The target is a ParB N-terminal domain-containing protein from Bacillota.

Target sequence: MQKTAQLKVLPVGVLKPAAYNPRKKLKPGDKEYEKIKNSITEFGFADPLVVNADMTIIGGHQRLTVAMDLGYTEVPCAVVDIDKVREKALNIALNKITGAWDDSLLADLLKDIENSDFDLGKTGFEPPEIETL

Starting minibinder sequence: MSLREILERLIELERRGIQSLEEAREAMRLFREYLERAPPEELRRLRRMLRRIAQAIVVHYFQYEAEERRRQ

Structure prediction before any mutation:
Amino acid sequence: MQKTAQLKVLPVGVLKPAAYNPRKKLKPGDKEYEKIKNSITEFGFADPLVVNADMTIIGGHQRLTVAMDLGYTEVPCAVVDIDKVREKALNIALNKITGAWDDSLLADLLKDIENSDFDLGKTGFEPPEIETL
Amino acid sequence: MSLREILERLIELERRGIQSLEEAREAMRLFREYLERAPPEELRRLRRMLRRIAQAIVVHYFQYEAEERRRQ
């Protein structure tokens, strides 16, 4: 039986930022910060972070920043167990899903993933924009 | 499959939890088909849900693909 990614509630203190994820720290007053704050205040922390088994954050860095400012001490996480090459590829994929509202780019991304063409070193792939995670 | 049937299947896979690499691949194919066929106004209306589904698909694909690779 293949192992499903596990939903867990984890303390914010054990979560580690990834070295390849630039520190695009949102601040109160920023447009994206306030959008996230309003969403968490109104609906709760509905979208889990994506985290690797070693506690490295793969996706949701901005939501975590805002949640911590709001006083959260723990957050829901989807936990995967993957090597570091796949970890970086997953981070890029998640950033592309969140960063673009162009549905054709999303369809292309899923096709590239299915065909196993999603490789940073092979494609010259540019880092996705981080501000919208 | 009709657009409604595609969407219902995607929602079921996301709600139940994708349980295999085969299901993740099925979900990717169906999601691409839905994005290509659905009217733009429907895609705008469902954007948050579709993004959540896409993220679930990709997370599970990477998890199961990694597990498959380890077995080889």

Every structure and binding outcome here is computed, and none has been measured.

## Variant 1

Would the S20H/A54G/V59I variant bind the target more weakly than its parent, the starting design, or more strongly?

Prediction: More weakly, most likely.

In binder helix 3, Ala54 rests against the target's Ile97 and Leu106, while glycine only grazes Ile97. Ile59 keeps valine's contact with target Val50 and adds Leu94. Loop position 20 makes no lasting contact either way. Glycine may cost both packing and helix stability, but its effect is not isolated.

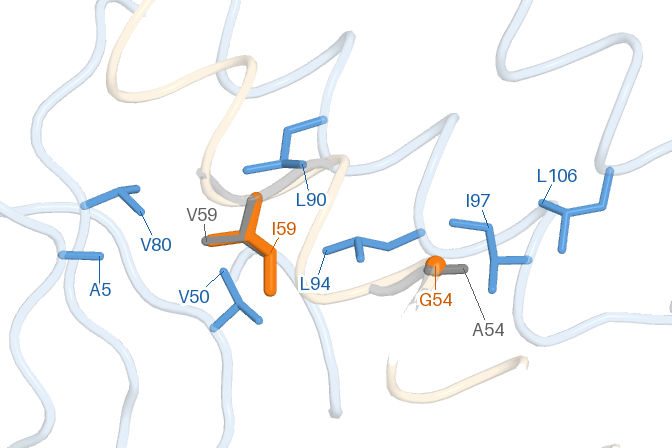
V59I and A54G near target Val50, Leu94, Ile97 and Leu106, with old side chains gray, new ones orange and target residues blue. In every panel, a dashed line is a polar contact in that particular model; only those that persist from model to model count as bonds in the text.

## Variant 2

Does Y61F make this a better binder?

Prediction: No, it is about the same.

Either ring at this helix 3 position lies against the target's Ile113, suggesting that the tyrosine hydroxyl adds little in this parent. Tyr61 stays.

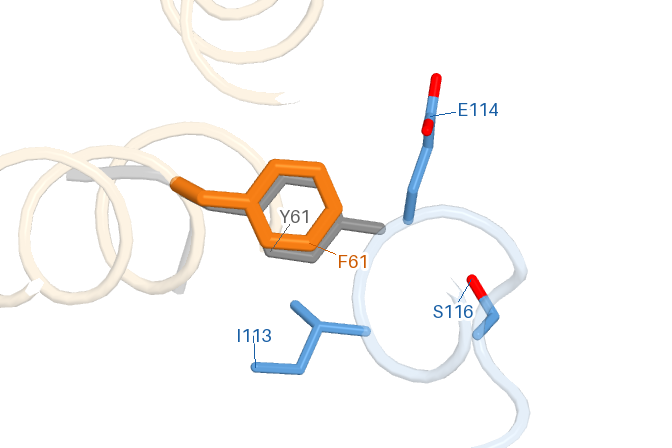
Y61F beside target Ile113, Glu114 and Ser116.

## Variant 3

Could R32W/V59I/F62Y cost the binder some of its grip?

Prediction: Yes, the grip loosens greatly.

The parent's Arg32, in helix 2, forms a salt bridge with target Glu114. In helix 3, Val59 meets target Val50, and Phe62 meets target Ala89 and Leu90. The variant cannot be placed reliably, so its contacts are unknown. Losing the charge pair or pushing a hydroxyl into a nonpolar patch could each contribute.

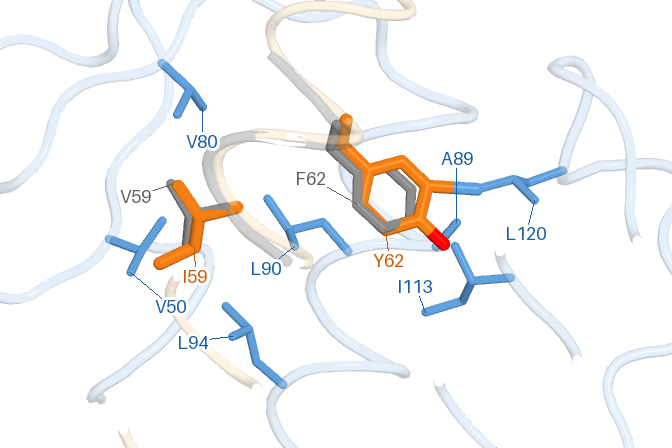
F62Y and V59I among target Val50, Ala89, Leu90 and Leu94.

## Variant 4

Does the R48Q/Y61M/Q63E variant outperform the parent at binding?

Prediction: No, it underperforms badly.

All three positions lie in helix 3. In the parent, Arg48 pairs with target Asp47, Tyr61 touches target Ile113, and Gln63 touches target Val80 while hydrogen bonding to the Asp81 backbone. No dependable arrangement emerges for the variant. Removing a positive charge and adding a negative one near these aspartates may be unfavorable, though Met61 could also matter.

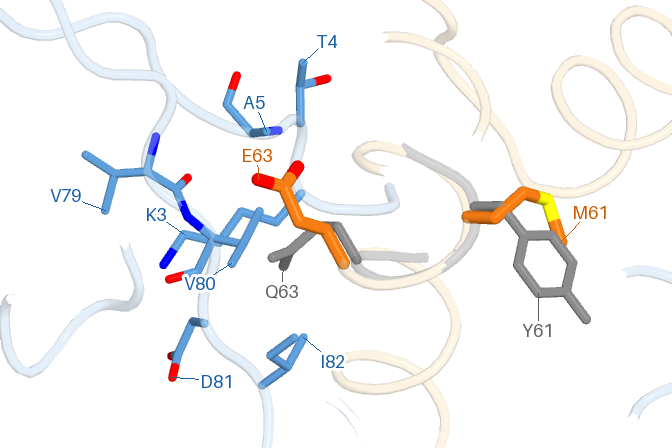
Q63E and Y61M overlaid on the parent's pose, with target Thr4, Val80 and Asp81.

## Variant 5

Where does the R32H/R48Y/R71F variant stand relative to the parent in binding?

Prediction: Far behind it.

Binder Arg32 and Arg48 form salt bridges with the target's Glu114 and Asp47, whereas Arg71, late in helix 3, merely brushes the target's N-terminus. How the variant would sit is uncertain. Giving up three positive charges plausibly suits this acidic surface poorly.

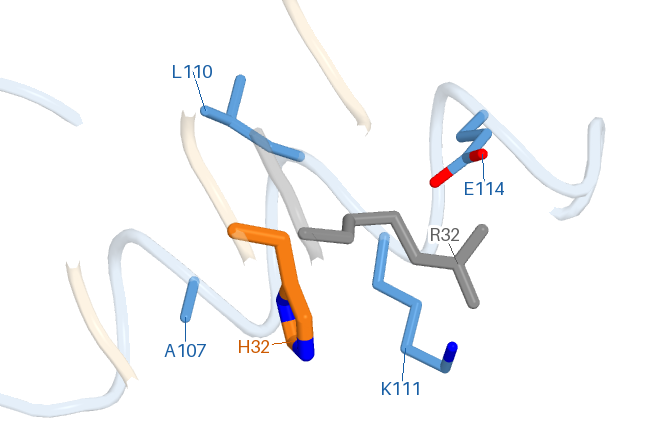
R32H near target Ala107, Leu110, Lys111 and Glu114.

## Variant 6

Would the Q55F/Y64N/E68N variant bind more weakly than the parent, or more strongly?

Prediction: More weakly, most likely.

Within helix 3, Phe55 preserves glutamine's packing against target Leu94 and Ile97 but cannot make its hydrogen bond to Thr98. Asn64 trades tyrosine's spread across target Gln2, Lys3 and Thr4 for packing and a backbone hydrogen bond at Lys3 alone. Position 68 loses a faint touch on target Gln2. The lost bond and narrower coverage may both count.

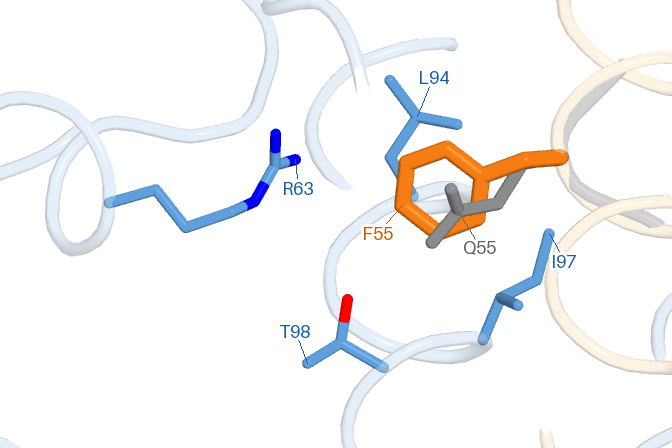
Q55F beside target Leu94, Ile97 and Thr98.

## Variant 7

Does Q19F/Q55R/Y64H make this a better binder?

Prediction: Yes, it does.

Arg55 retains glutamine's contacts with target Leu94, Ile97 and Thr98 and adds a salt bridge to Asp47. Its long aliphatic stem and charged tip seem suited to this mixed surface. In the binder's loop, Phe19 settles against target Thr4, which glutamine hardly reaches. His64 exchanges some of tyrosine's packing for hydrogen bonds to target Thr4 and the Lys3 backbone. The credit cannot be divided, and all three replacements pass into the new parent.

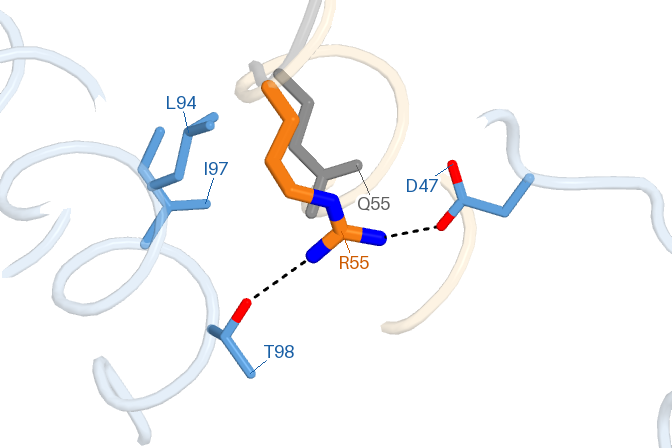
Q55R with target Asp47, Leu94, Ile97 and Thr98.

## Variant 8

Could M28L/A56F/F62I cost the binder some of its grip?

Prediction: No, the grip tightens.

Phe62 contacts target Ala89, Leu90 and Ala93, whereas Ile62 contacts Arg86, Leu90 and Phe118. In helix 2, Leu28 keeps methionine's contacts with target Leu110 and Glu114 but drops Ile113. Position 56, in helix 3, has no stable partner before or after. Nearby, binder Tyr61 gains a hydrogen bond to the target's Glu114 backbone, and binder Glu65 reaches target Phe118. The smaller residue at 62 may let these surfaces fit together better, though it is not tested alone. This variant becomes the parent.

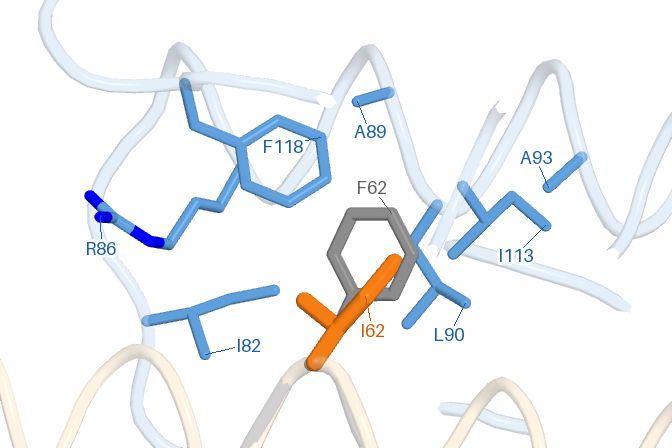
F62I among target Arg86, Ala89, Leu90 and Phe118.

## Variant 9

Does the I18N/A66W/R69H variant outperform the parent at binding?

Prediction: No, it falls far short.

In helix 3, Trp66 extends alanine's contact with target Ile82 to Asp83, Arg86 and the Asp81 backbone. His69 replaces arginine's salt bridge to target Asp119 with a hydrogen bond. Loop position 18 skims target Thr4 either way, but binder Phe19 loses its packing there. The added bulk apparently fails to offset these losses, and may itself crowd the site.

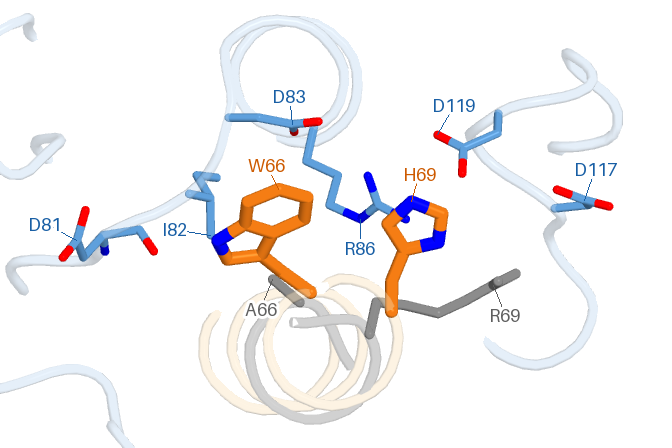
A66W and R69H near target Ile82, Asp83, Arg86 and Asp119.

## Variant 10

Where does the I62Q variant stand relative to the parent in binding?

Prediction: Far behind it.

Binder Ile62 nestles among the target's Arg86, Leu90 and Phe118, and with glutamine there is no trustworthy bound arrangement. This single replacement pins the loss on position 62. A polar amide is probably costly to bury against leucine and phenylalanine side chains.

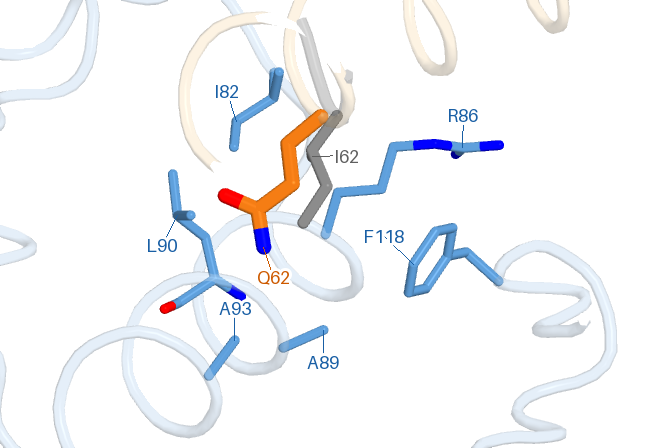
I62Q overlaid on the parent's pose, near target Arg86, Leu90 and Phe118.

## Variant 11

Would the F19A/R29A/E65D variant bind more weakly than the parent, or more strongly?

Prediction: Much more weakly, most likely.

Each side chain gets shorter. Ala19 gives up the ring's contacts with target Gln2 and Thr4, and Ala29, in helix 2, loses a salt bridge to target Glu114. In helix 3, Asp65 still pairs with target Arg86 but no longer reaches Phe118. These separate losses may add up.

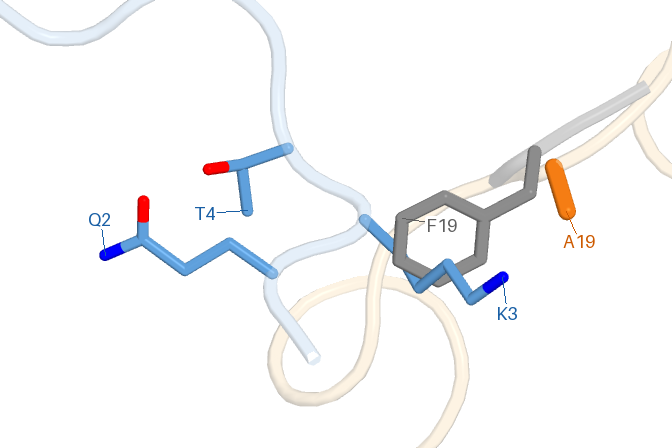
F19A beside target Gln2, Lys3 and Thr4.

## Variant 12

Does F19L/R29L/R32Y make this a better binder?

Prediction: No, a far worse one.

The parent's Arg29 and Arg32 both pair with target Glu114, while its Phe19 covers target Gln2 and Thr4. The variant finds no convincing placement. Depriving Glu114 of both positive partners is a plausible cause, and losing the loop's ring may contribute.

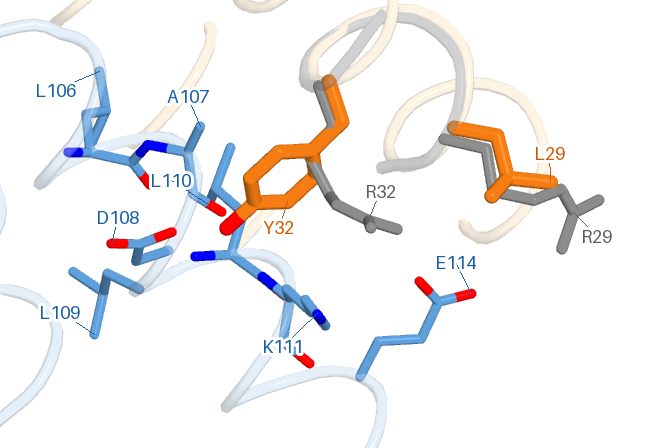
R32Y and R29L overlaid on the parent's pose, near target Leu110, Lys111 and Glu114.

## Variant 13

Could F31Y/E67G/R69K cost the binder some of its grip?

Prediction: Yes, a great deal of it.

In helix 2, Tyr31 meets target Leu106 and Leu110 just as phenylalanine does. Gly67 loses only a glancing contact with target Lys3, but may destabilize helix 3. Lys69, though still positive, loses arginine's salt bridge to target Asp119. That loss, the flexible glycine or a hydroxyl among leucines could each be responsible.

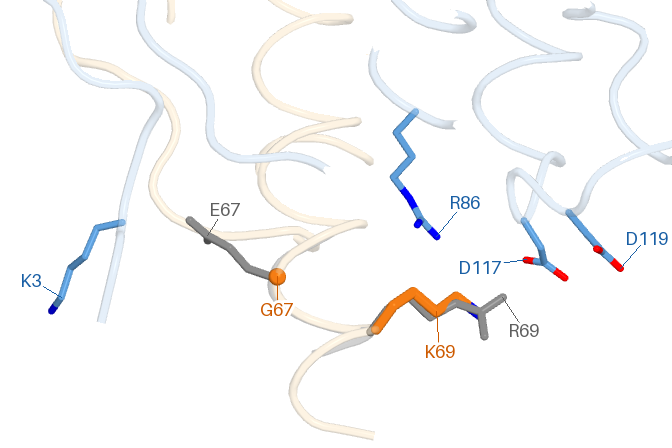
R69K and E67G with target Lys3, Arg86, Asp117 and Asp119.

## Variant 14

Does the L35F variant outperform the parent at binding?

Prediction: No, it underperforms by a wide margin.

Both side chains at this helix 2 position touch target Leu106 and Ala107. Elsewhere, binder Arg32 leaves target Leu110, and binder Arg69 loses its salt bridge to target Asp119. The local contacts do not explain so large a drop, but the ring may be bulky enough to shift the binder.

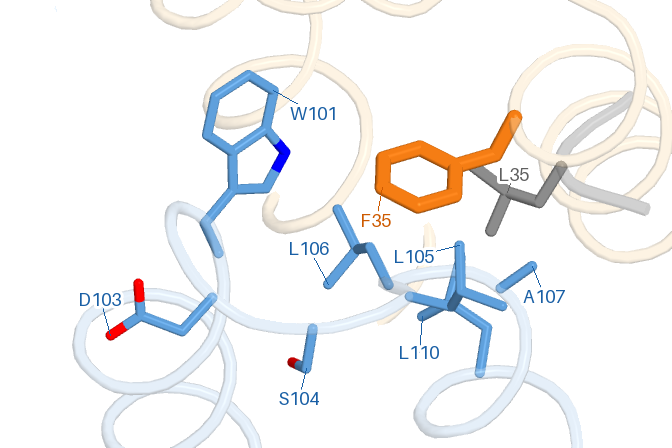
L35F near target Asp103, Leu106, Ala107 and Leu110.

## Variant 15

Where does the S20T/E65A/A66M variant stand relative to the parent in binding?

Prediction: A long way behind.

Ala65 forfeits glutamate's salt bridge with target Arg86 and its contact with Phe118. Met66 reaches beyond target Ile82 to Asp83 and Arg86, while Thr20 loses serine's light touch on target Gln2. Binder Tyr61 also shifts from target Glu114 toward Asp117 and Phe118. The missing glutamate is a likely contributor, and extra contacts at 66 again bring no rescue.

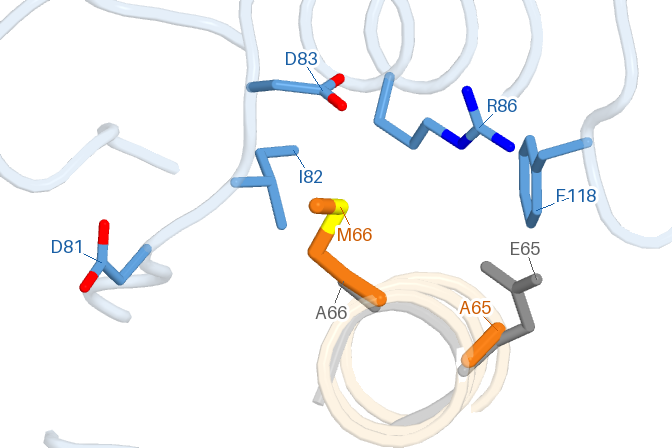
A66M and E65A among target Ile82, Asp83, Arg86 and Phe118.

## Variant 16

Would the F31M variant bind more weakly than the parent, or more strongly?

Prediction: More strongly, most likely.

Binder Phe31 lies against target Leu106 and Leu110, whereas methionine keeps only Leu110. Farther away, binder His64 regains packing with target Thr4. These contacts do not readily explain the gain, but a slimmer, flexible side chain may let helix 2 sit more comfortably than a rigid ring does. F31M is carried into the parent.

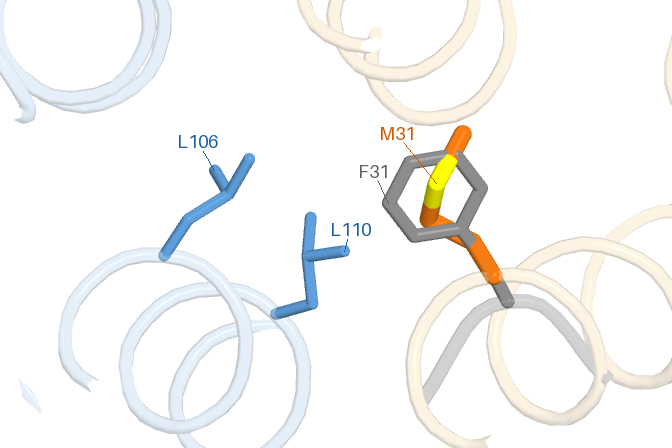
F31M beside target Leu106 and Leu110.

## Variant 17

Does L28F make this a better binder?

Prediction: No, a worse one.

Phe28 keeps leucine's contacts with target Leu110 and Glu114 and adds Ile113, while binder Ala54 picks up target Leu110. Added contacts alone cannot account for the decline. As at binder positions 31 and 35, a ring may fit this face of helix 2 less well than an aliphatic chain.

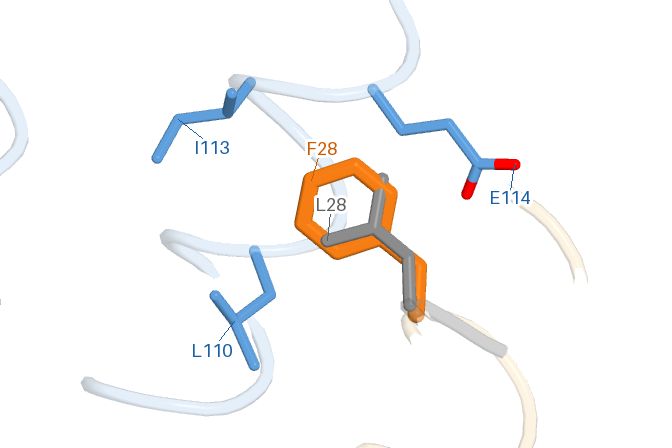
L28F near target Leu110, Ile113 and Glu114.

## Variant 18

Could L43I cost the binder some of its grip?

Prediction: Yes, the grip loosens.

Either isomer, early in helix 3, touches target Asp103. However, the binder's Leu35, Arg47 and Arg51 lose contacts with the target's Asp103, Trp101 backbone and Leu106, respectively. Isoleucine branches closer to the backbone, which may disturb how this end of the helix sits. Leu43 stays.

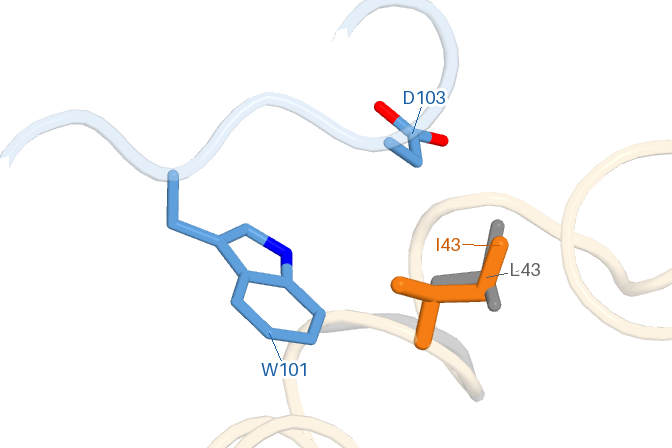
L43I beside target Trp101 and Asp103.

## What the target wants

The best design is variant 16, which carries Q19F/M28L/F31M/Q55R/A56F/F62I/Y64H. It is predicted to bind far better than the starting design, with a confidently modelled interface.

Final sequence: MSLREILERLIELERRGIFSLEEAREALRLMREYLERAPPEELRRLRRMLRRIARFIVVHYIQHEAEERRRQ

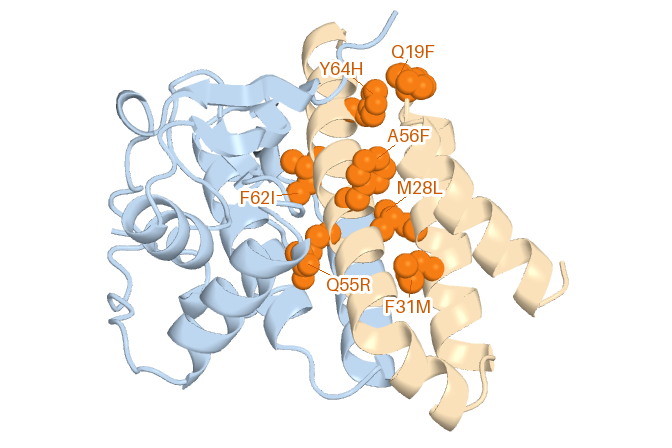
The final complex, with the target pale blue, the binder pale orange and side chains that differ from the start as orange spheres.

On binder helix 2, the predictions favor aliphatic side chains against the target helix bearing Leu106 and Leu110: leucine at 28, methionine at 31 and leucine at 35. Each is predicted to beat phenylalanine in a direct comparison. Arginines at 29 and 32, near target Glu114, also seem worth keeping, although they are only ever replaced in combination.

On helix 3, the predictions favor leucine at 43 and a nonpolar center of Ala54, Val58, Val59 and Ile62, facing the target's Val50, Leu90, Ile97, Ile113 and Phe118. Complementary charges flank it, with binder Arg55, Glu65 and Arg69 pairing with target Asp47, Arg86 and Asp119, respectively. The binder's Phe19 and His64 supply packing and hydrogen bonding at the target's N-terminus. Support for these flanking choices comes from combined replacements.

The predictions argue most directly against glutamine at 62, phenylalanine at 28 or 35, and isoleucine at 43. More tentatively, they discourage glycine within helix 3, bulky residues at 66 and the removal of salt bridges. Overall, they favor matching shape and charge over simply adding contacts.